# Antibody Fv designs against a LuxR-family regulatory protein from Clostridiaceae

Target, a LuxR-family regulatory protein from Clostridiaceae: MKSEYNASVNQELTKREIEVVQLIADGLTNTQMAERLFIAVSTLKNHISNIYKKLGCHNQGHAVAYCFRKGLIK

Starting Fv, numbered sequentially within the heavy and light chains: VH: EVKLEESGGGLVQPGGSMKLSCVASRFLFDNGVLNWVRQSPEKGLEWVAQIMPRNGGIATHYAESVKGRFTISRDDSKSSVYLQMNNLRAEDTGIYYCTGWTARNWGQGTLVTVSA VL: DIVMTQAAPSVPVTPGESVSISCRSSKSLLSPFGYSDLYWFLQRPGQSPQLLIYRASNRFSGVPDRFSGSGSGTAFTLRISRVEAEDVGVYYCMQLSLTSFTFGAGTKLELK

Here is the predicted structure of the unmutated complex.
């Protein structure tokens, strides 16, 4: 179904999710990101999973590229 | 349980060398960023060096005041981070702490005295 | 380079009173995500520094609620209500970057 895939791509990322993608683009590991954000690693992994669902992607490179193209990260 | 423990400080003459050690809990060592921070009466707390595991390798960074003289390194088999200090100056005198990245974990410190 | 300034080298206080400690940065610490990357530490005599406040206003685990942080951008305040004798020590502000930290010179809290 085109609409399911489009809906996933059209969902807006939250500020926290955009921050997570920015940290990925800065080259941080999951543990380092969790430390920087003062959250548990499990919570960080949930954010990453939600980002992938919202963007319809399956790796960090796709998430970073999408957010760069949209001007959401630097 | 102690998560960070520094050792190796002592008295040294100007121009001399010294190597500090920091033993970290395996979780902090394997997953975190570790720093050396020093403290003196004259300058207060001053960041010195950082060692950072990254995807694809290890990154190191240094304060300008110690570049070319100090080297931070790690030994995975001992869960240890080191600070090799060469060409020491009186201004390097202080208590040297090992810290995590966001400085929520600090060791007890080791005193380095550089005196003629 | 970012310079962190704590203008007061010491602040006298009577137990039970409230006190504020100021910190300024030479550049804005406000992130694109709405928080300021400013941290407060206490170093009691003979002890290592301990984290009190992260990201300007968040109390770290185990820190009593009489400690609070405020401010944004370039100007920050640590407030201690109902000061207790155990609060004596030196208070440092710090900014965090990906590659370094920068500390203020510290403000010593002294009992009158």
């Amino acid at each position: 179904m085109k609409s399911e895939y489009n809906a996933s791509v059209n969902q807006e990322l939250t500020k926290r999710e955009i921050e997570v993608v920015q940290l990925i683009a800065d080259g941080l590991t999951n543990t380092q990101m969790a430390e920087r954000l003062f959250i548990a690693v499990s919570t960080l992994k949930n954010h990453i999973s939600n980002i992938y669902k919202k963007l319809g992607c399956h790796n960090q490179g796709h998430a970073v590229a999408y957010c760069f193209r949209k001007g959401l990260i630097k | 349980e102690v998560k960070l423990e520094e050792s190796g400080g002592g008295l040294v003459q100007p121009g001399g060398s010294m190597k500090l050690s920091c033993v970290a809990s395996r979780f902090l060592f394997d997953n975190g960023v570790l720093n050396w921070v020093r403290q003196s009466p004259e300058k207060g707390l001053e960041w010195v060096a950082q060692i950072m595991p990254r995807n694809g390798g290890i990154a190191t960074h240094y304060a300008e005041s110690v570049k070319g003289r100090f080297t931070i390194s790690r030994d995975d088999s001992k869960s240890s981070v080191y600070l090799q200090m060469n060409n020491l100056r009186a201004e390097d005198t202080g208590i040297y702490y090992c810290t995590g990245w966001t400085a929520r974990n600090w060791g007890q410190g080791t005193l380095v005295t550089v005196s003629a | 380079d970012i310079v962190m300034t704590q203008a007061a080298p010491s602040v006298p206080v009577t137990p039970g009173e409230s006190v504020s400690i100021s910190c300024r940065s030479s550049k804005s610490l406000l992130s694109p995500f709405g928080y300021s990357d400013l941290y407060w530490f206490l170093q009691r005599p003979g002890q290592s520094p301990q984290l009190l406040i992260y990201r300007a206003s968040n109390r770290f685990s185990g820190v009593p609620d009489r400690f609070s942080g405020s401010g944004s951008g370039t100007a920050f305040t640590l407030r201690i209500s109902r000061v207790e004798a155990e609060d004596v020590g030196v208070y440092y502000c710090m900014q965090l970057s990906l590659t370094s930290f920068t500390f203020g010179a510290g403000t010593k809290l002294e009992l009158k």

Every structure and every effect on binding reported here came from computation, not from experiment.

## CDR-L1 and CDR-H3

The first design changed light phenylalanine 33 to isoleucine, in CDR-L1, where the ring had rested against Ile18, Glu19 and Gln22 on a target helix. The change was flagged for a large predicted loss of affinity. No reliable pose was obtained. Isoleucine branches close to the backbone, and that shape may have fitted poorly in the loop or against the helix. The starting Fv remained the current lead.

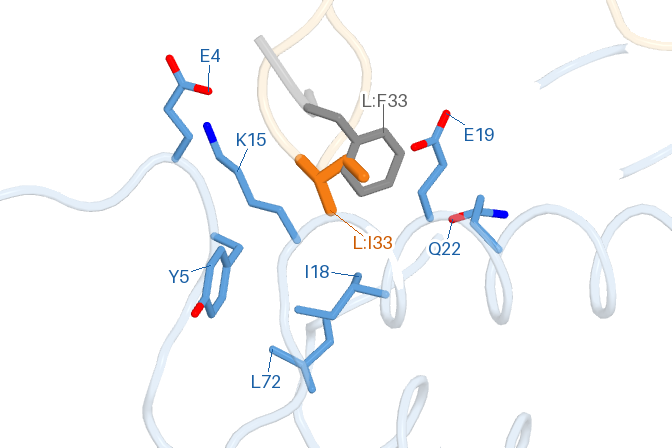
Light phenylalanine 33 to isoleucine near target Ile18, Glu19 and Gln22, with the old side chain in gray, the new one in orange and target residues in blue. Each close-up shows one of several predicted models, with close polar atoms joined by dashes; the text goes by what most predictions agree on, which may be fewer bonds.

In the same loop, light aspartate 37, which had formed a salt bridge with target Arg36, was changed to alanine. Swapped into the current lead, this change severely impaired predicted binding and was dropped. The complex could not be modelled with confidence. A methyl group cannot pair with arginine, so the likely cost was leaving the target's positive charge without a partner.

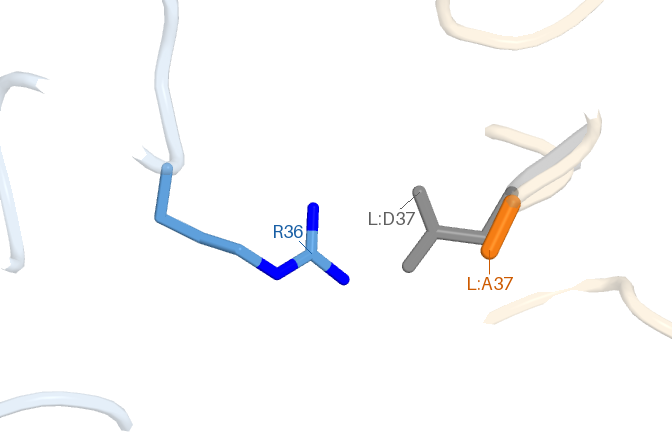
Light aspartate 37 to alanine beside target Arg36, with the variant laid onto the earlier design's pose.

Heavy threonine 102, in CDR-H3, was changed to serine; the threonine had lain against target Glu35 and Phe38. The resulting affinity was predicted to be compromised, and threonine was retained. The binding pose was uncertain. Serine keeps the hydroxyl but lacks the methyl group, which suggested that this small nonpolar surface helped with packing or with holding the loop in shape.

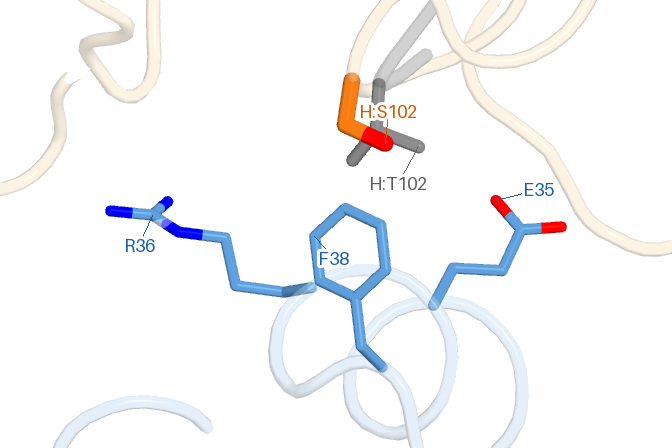
Heavy threonine 102 to serine near target Glu35, Arg36 and Phe38.

## Around target Phe38 and Asp26

Light phenylalanine 60, in CDR-L2, was one of several side chains gathered around target Phe38, and the next design changed it to tyrosine. The prediction indicated little or no effect on affinity, so the current lead stood. Tyrosine kept the contact with Phe38, while heavy Met52 settled against target Leu28 elsewhere. The ring apparently did the same job, with no evident benefit from the added hydroxyl.

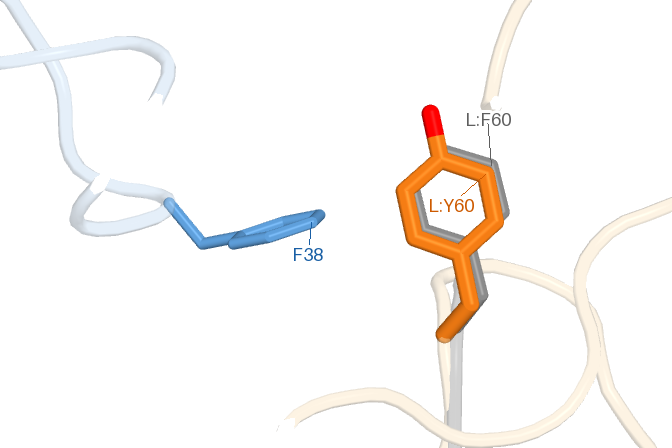
Light phenylalanine 60 to tyrosine beside target Phe38.

Two changes were then made together: heavy arginine 54 to threonine and light phenylalanine 60 to arginine. The arginine, in CDR-H2, had donated a hydrogen bond to the backbone of target Asp26, and the phenylalanine had touched target Phe38. Swapped into the current lead, the pair weakened predicted binding and was not kept. No dependable pose emerged. Threonine may have been too short to reach Asp26, or a charge may have suited the Phe38 cluster poorly, but the effects could not be separated.

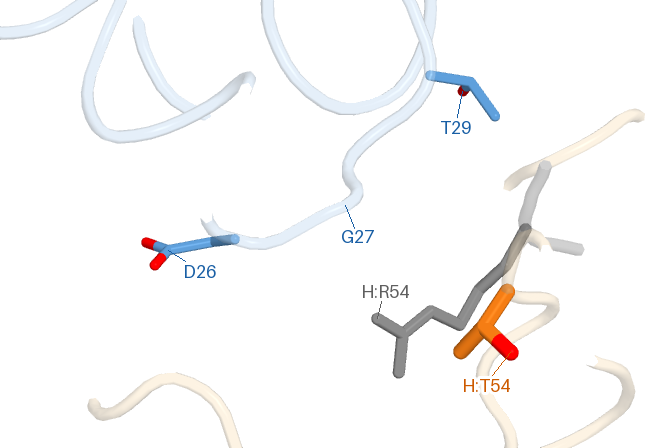
Heavy arginine 54 to threonine near target Asp26, Gly27 and Thr29.

Another design changed light phenylalanine 60, the neighbor of target Phe38, to isoleucine. Computed affinity was essentially conserved, and the change was not adopted. Isoleucine still packed against Phe38. Elsewhere, heavy Asn31 gained a backbone hydrogen bond to target Gln32, and heavy Arg104 lost its bond to the backbone of target Glu35. Taken with the tyrosine result, this suggested that position 60 could serve through nonpolar packing, with or without a ring.

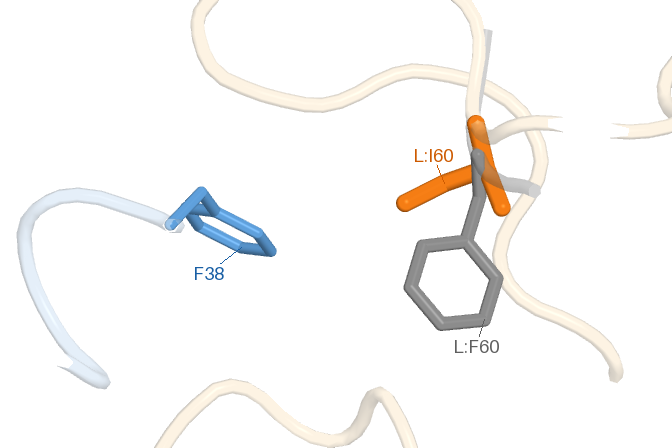
Light phenylalanine 60 to isoleucine beside target Phe38.

Heavy arginine 54 was next changed to glutamine, replacing the side chain that had bonded to the backbone of target Asp26. This registered as probably neutral for predicted affinity, and arginine stayed. Glutamine only grazed Asp26, so neither the hydrogen bond nor the positive charge appeared essential. That pointed toward light Arg60 as the problem in the earlier pair, although heavy Thr54 was never tested alone.

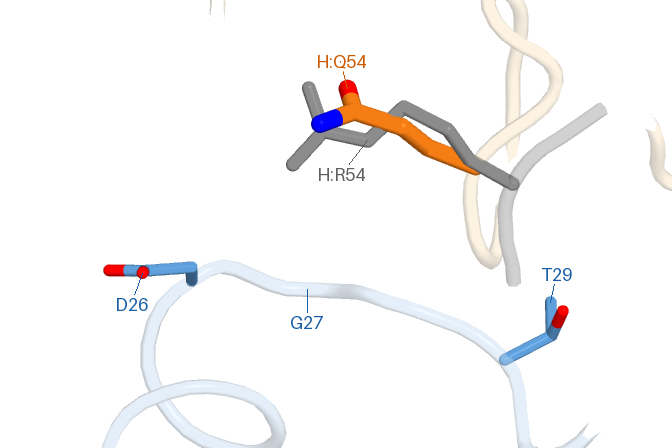
Heavy arginine 54 to glutamine near target Asp26, Gly27 and Thr29.

## The loops facing target Gln32 and Gln22

In CDR-H1, heavy asparagine 31, which had leaned on target Thr31, was changed to glycine. Placed in the current lead, the change strengthened predicted binding and was carried forward. Gly31 formed a backbone hydrogen bond to target Gln32. Heavy Arg104 also gained packing against target Glu35, while light Leu98 lost contact with target Asp26. Removing the side chain may have let the loop approach more closely or adopt a better backbone geometry. The hydrogen bond was probably not the whole explanation, since it had also appeared in the light Ile60 design without a net gain.

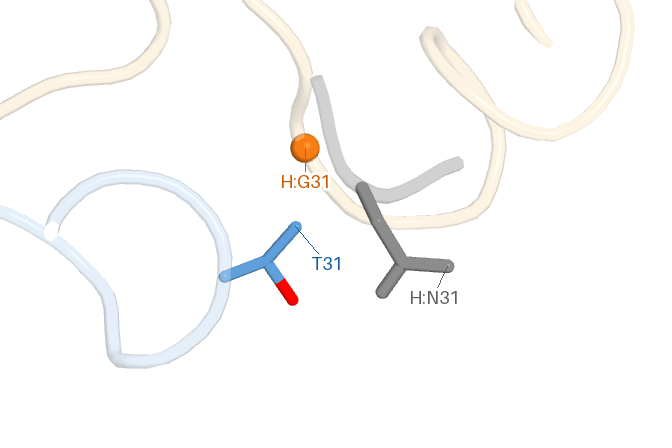
Heavy asparagine 31 to glycine beside target Thr31.

Light proline 32, a CDR-L1 residue with no persistent target contact, was changed to arginine. The design had an improved predicted affinity and became the current lead. Arg32 hydrogen-bonded to target Gln22 and to the backbone of target Leu72, and it lay against target Ile73. Its long side chain seemed to extend the interface toward the target's C-terminus, offering hydrogen-bond donors that proline lacks. Releasing proline's constraint on the loop could also have contributed.

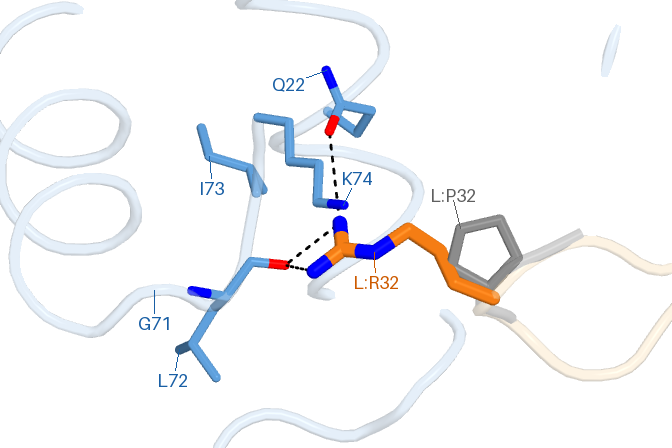
Light proline 32 to arginine near target Gln22, Leu72, Ile73 and Lys74.

Heavy methionine 52, in CDR-H2, was changed to tyrosine. In the current lead, the methionine had only brushed target Leu28 and Gln32. The calculation flagged a loss of affinity, and methionine was kept. Tyrosine made faint contact with Gln32 alone, and a hydrogen bond from heavy Thr102 to target Glu35 disappeared. The rigid ring thus added no useful packing and may have disturbed neighbors that the flexible methionine had accommodated.

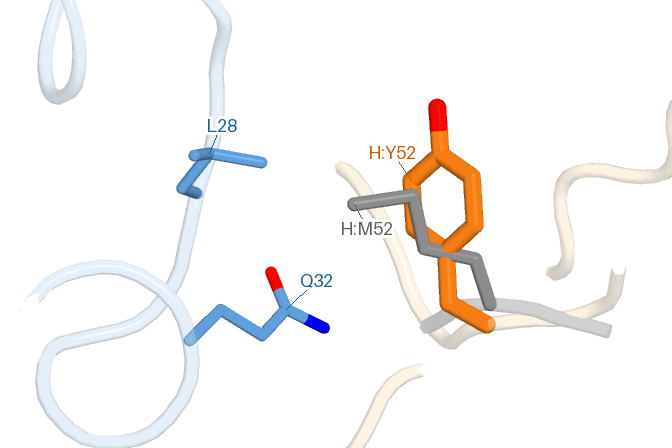
Heavy methionine 52 to tyrosine near target Leu28 and Gln32.

In CDR-H3, heavy tryptophan 101 was changed to phenylalanine. The indole had packed against target Leu28, Gln32 and Arg36, and the residue's backbone had hydrogen-bonded to target Glu35. Swapped into the current lead, the change boosted modelled binding and was retained. Phe101 preserved all these contacts and added packing against Glu35, while light Leu98 gained contacts with target Asp26 and Leu28. The smaller ring probably filled the site adequately while letting the neighboring light-chain loop sit closer.

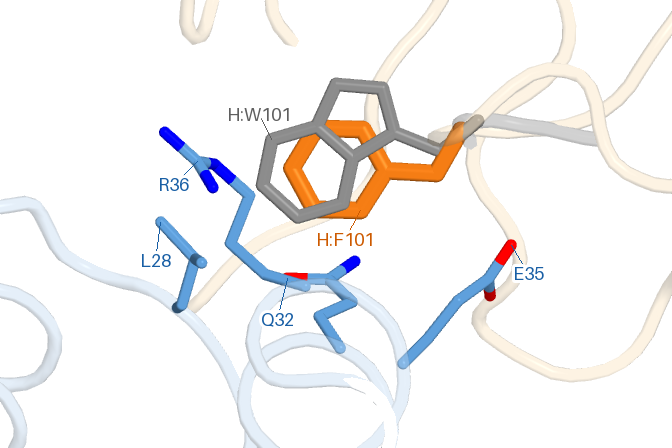
Heavy tryptophan 101 to phenylalanine among target Leu28, Gln32, Glu35 and Arg36.

## Around target Glu19, Glu35 and Arg36

The next design combined light phenylalanine 33 to leucine with light leucine 96 to phenylalanine. Phe33 had contacted target Ile18, Glu19 and Gln22, while Leu96, in CDR-L3, had rested on target Arg36. Together the changes gave a higher predicted affinity, and both entered the current lead.

Leu33 kept the Ile18 and Glu19 contacts, Phe96 packed on Arg36, and light Leu98 reached target Leu23. Two hydrogen bonds were lost, from heavy Arg54 to the target Asp26 backbone and from light Tyr35 to target Glu19. An aromatic face can interact favorably with arginine, and leucine branches farther from the backbone than isoleucine, which may explain why it was tolerated at position 33. Neither change was tested alone, so the gain could be credited only to the pair.

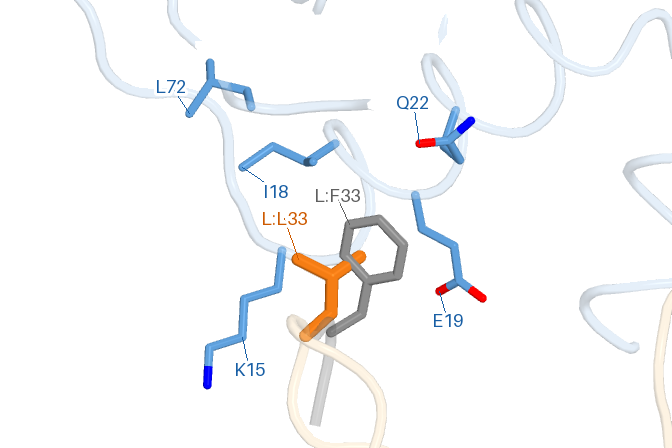
Light phenylalanine 33 to leucine near target Ile18, Glu19 and Gln22.

Light aspartate 37, still the salt-bridge partner of target Arg36, was then changed to threonine. This raised a flag for a steep drop in predicted affinity, and the current lead was unchanged. The Fv could not be placed reliably on the target. Threonine offers a hydroxyl but no negative charge, and was presumably a poor substitute for the carboxylate.

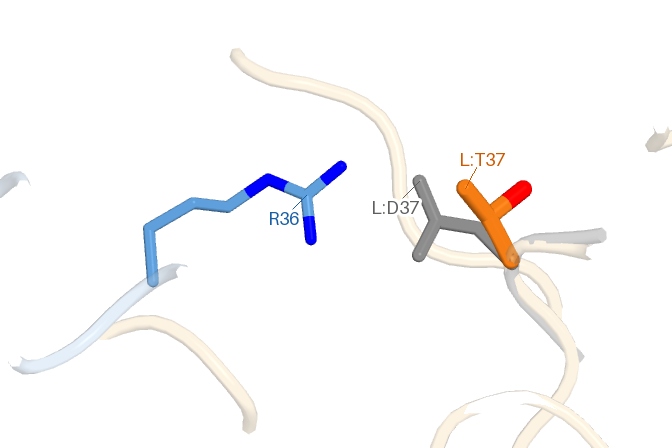
Light aspartate 37 to threonine beside target Arg36, with the variant superimposed on the earlier design's pose.

A further design changed light aspartate 37 to serine, at the same contact with target Arg36. In the current lead, this sharply reduced computed binding and was discarded. The pose was again unreliable. Because alanine, threonine and serine differ in shape and polarity yet all fared much worse, loss of the charge pair was the simplest shared explanation.

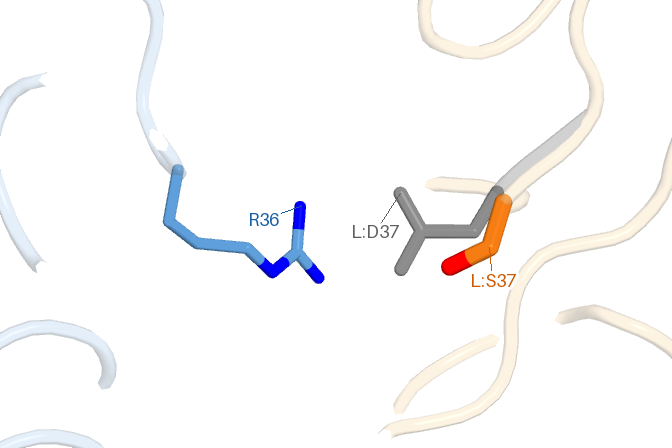
Light aspartate 37 to serine beside target Arg36, with the variant overlaid on the earlier design's pose.

Light phenylalanine 96, whose ring had lain against target Arg36, was changed to asparagine. Predicted affinity was heavily compromised, so phenylalanine remained. Asn96 hydrogen-bonded to Arg36 through both its side chain and its backbone. New backbone hydrogen bonds also joined heavy Phe101 to target Glu35 and light Leu33 to target Lys15, while light Leu98 lost target Leu23. The added polar contacts apparently did not replace the nonpolar cover that leucine or phenylalanine had given Arg36, perhaps because burying an amide carries a cost in lost hydration.

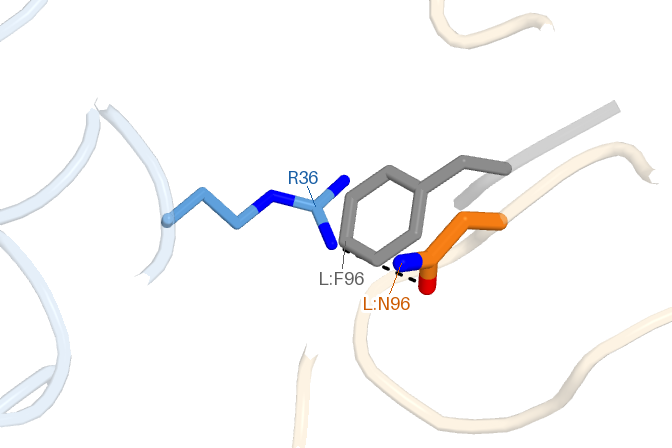
Light phenylalanine 96 to asparagine beside target Arg36.

Heavy glycine 100, a CDR-H3 residue without a stable target contact, was changed to serine. The change was marked as having little predicted effect on affinity and was not taken forward. Ser100 made only marginal contact with target Glu35, and heavy Phe101 gained a backbone hydrogen bond to that residue. There seemed to be room for a small side chain, but little advantage in adding one.

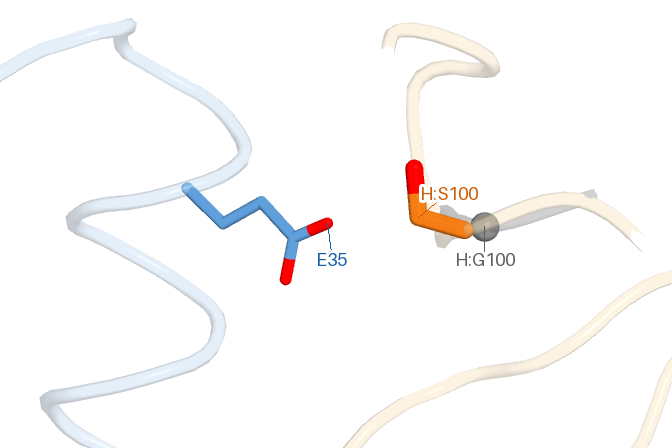
Heavy glycine 100 to serine near target Glu35.

## The assembled interface

The best design overall carried heavy asparagine 31 to glycine and tryptophan 101 to phenylalanine, together with light proline 32 to arginine, phenylalanine 33 to leucine and leucine 96 to phenylalanine. Its predicted binding was far stronger than that of the starting Fv, and its interface was modelled with confidence.

Final sequence: VH: EVKLEESGGGLVQPGGSMKLSCVASRFLFDGGVLNWVRQSPEKGLEWVAQIMPRNGGIATHYAESVKGRFTISRDDSKSSVYLQMNNLRAEDTGIYYCTGFTARNWGQGTLVTVSA VL: DIVMTQAAPSVPVTPGESVSISCRSSKSLLSRLGYSDLYWFLQRPGQSPQLLIYRASNRFSGVPDRFSGSGSGTAFTLRISRVEAEDVGVYYCMQFSLTSFTFGAGTKLELK

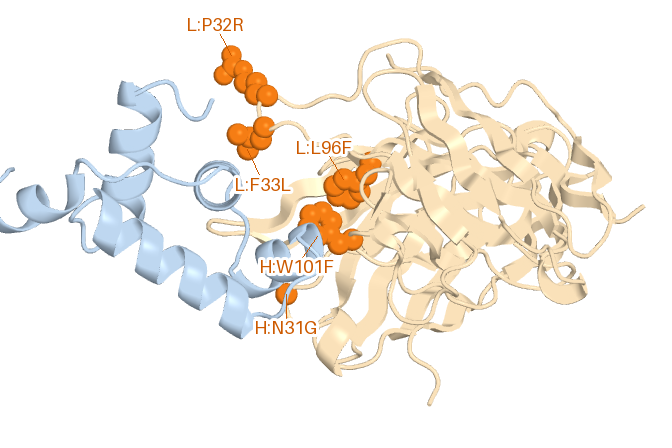
The whole final complex, with the target in pale blue, the binder in pale orange and the side chains that differ from the start as orange spheres.

The predictions favored a binder built around target Arg36, with an aspartate at light 37 to pair with its charge and nonpolar cover from light Phe96, light Leu98 and heavy Phe101. At heavy 101, phenylalanine was preferred to tryptophan. Target Phe38 was enclosed by light Tyr39, Leu51, Tyr54 and Phe60 and by heavy Thr102 and Arg104, with light 60 accepting either aromatic or aliphatic side chains. Target Gln32 was met by backbone hydrogen bonds from heavy Gly31 and Pro53. Light Leu33 covered target Ile18 and Glu19, and light Arg55 formed a salt bridge with Glu19.

At the edge, the predictions preferred arginine to proline at light 32, although its partners were not fixed: in the final model it lay against target Lys74, close to a like charge. Heavy 54 tolerated glutamine, and heavy 100 tolerated serine. The choices to avoid were small neutral residues at light 37, asparagine at light 96, isoleucine at light 33, serine at heavy 102, tyrosine at heavy 52, and heavy Thr54 combined with light Arg60. Overall, the predictions favored keeping the Arg36 charge pair and fitting nonpolar side chains closely around it over simply adding hydrogen bonds.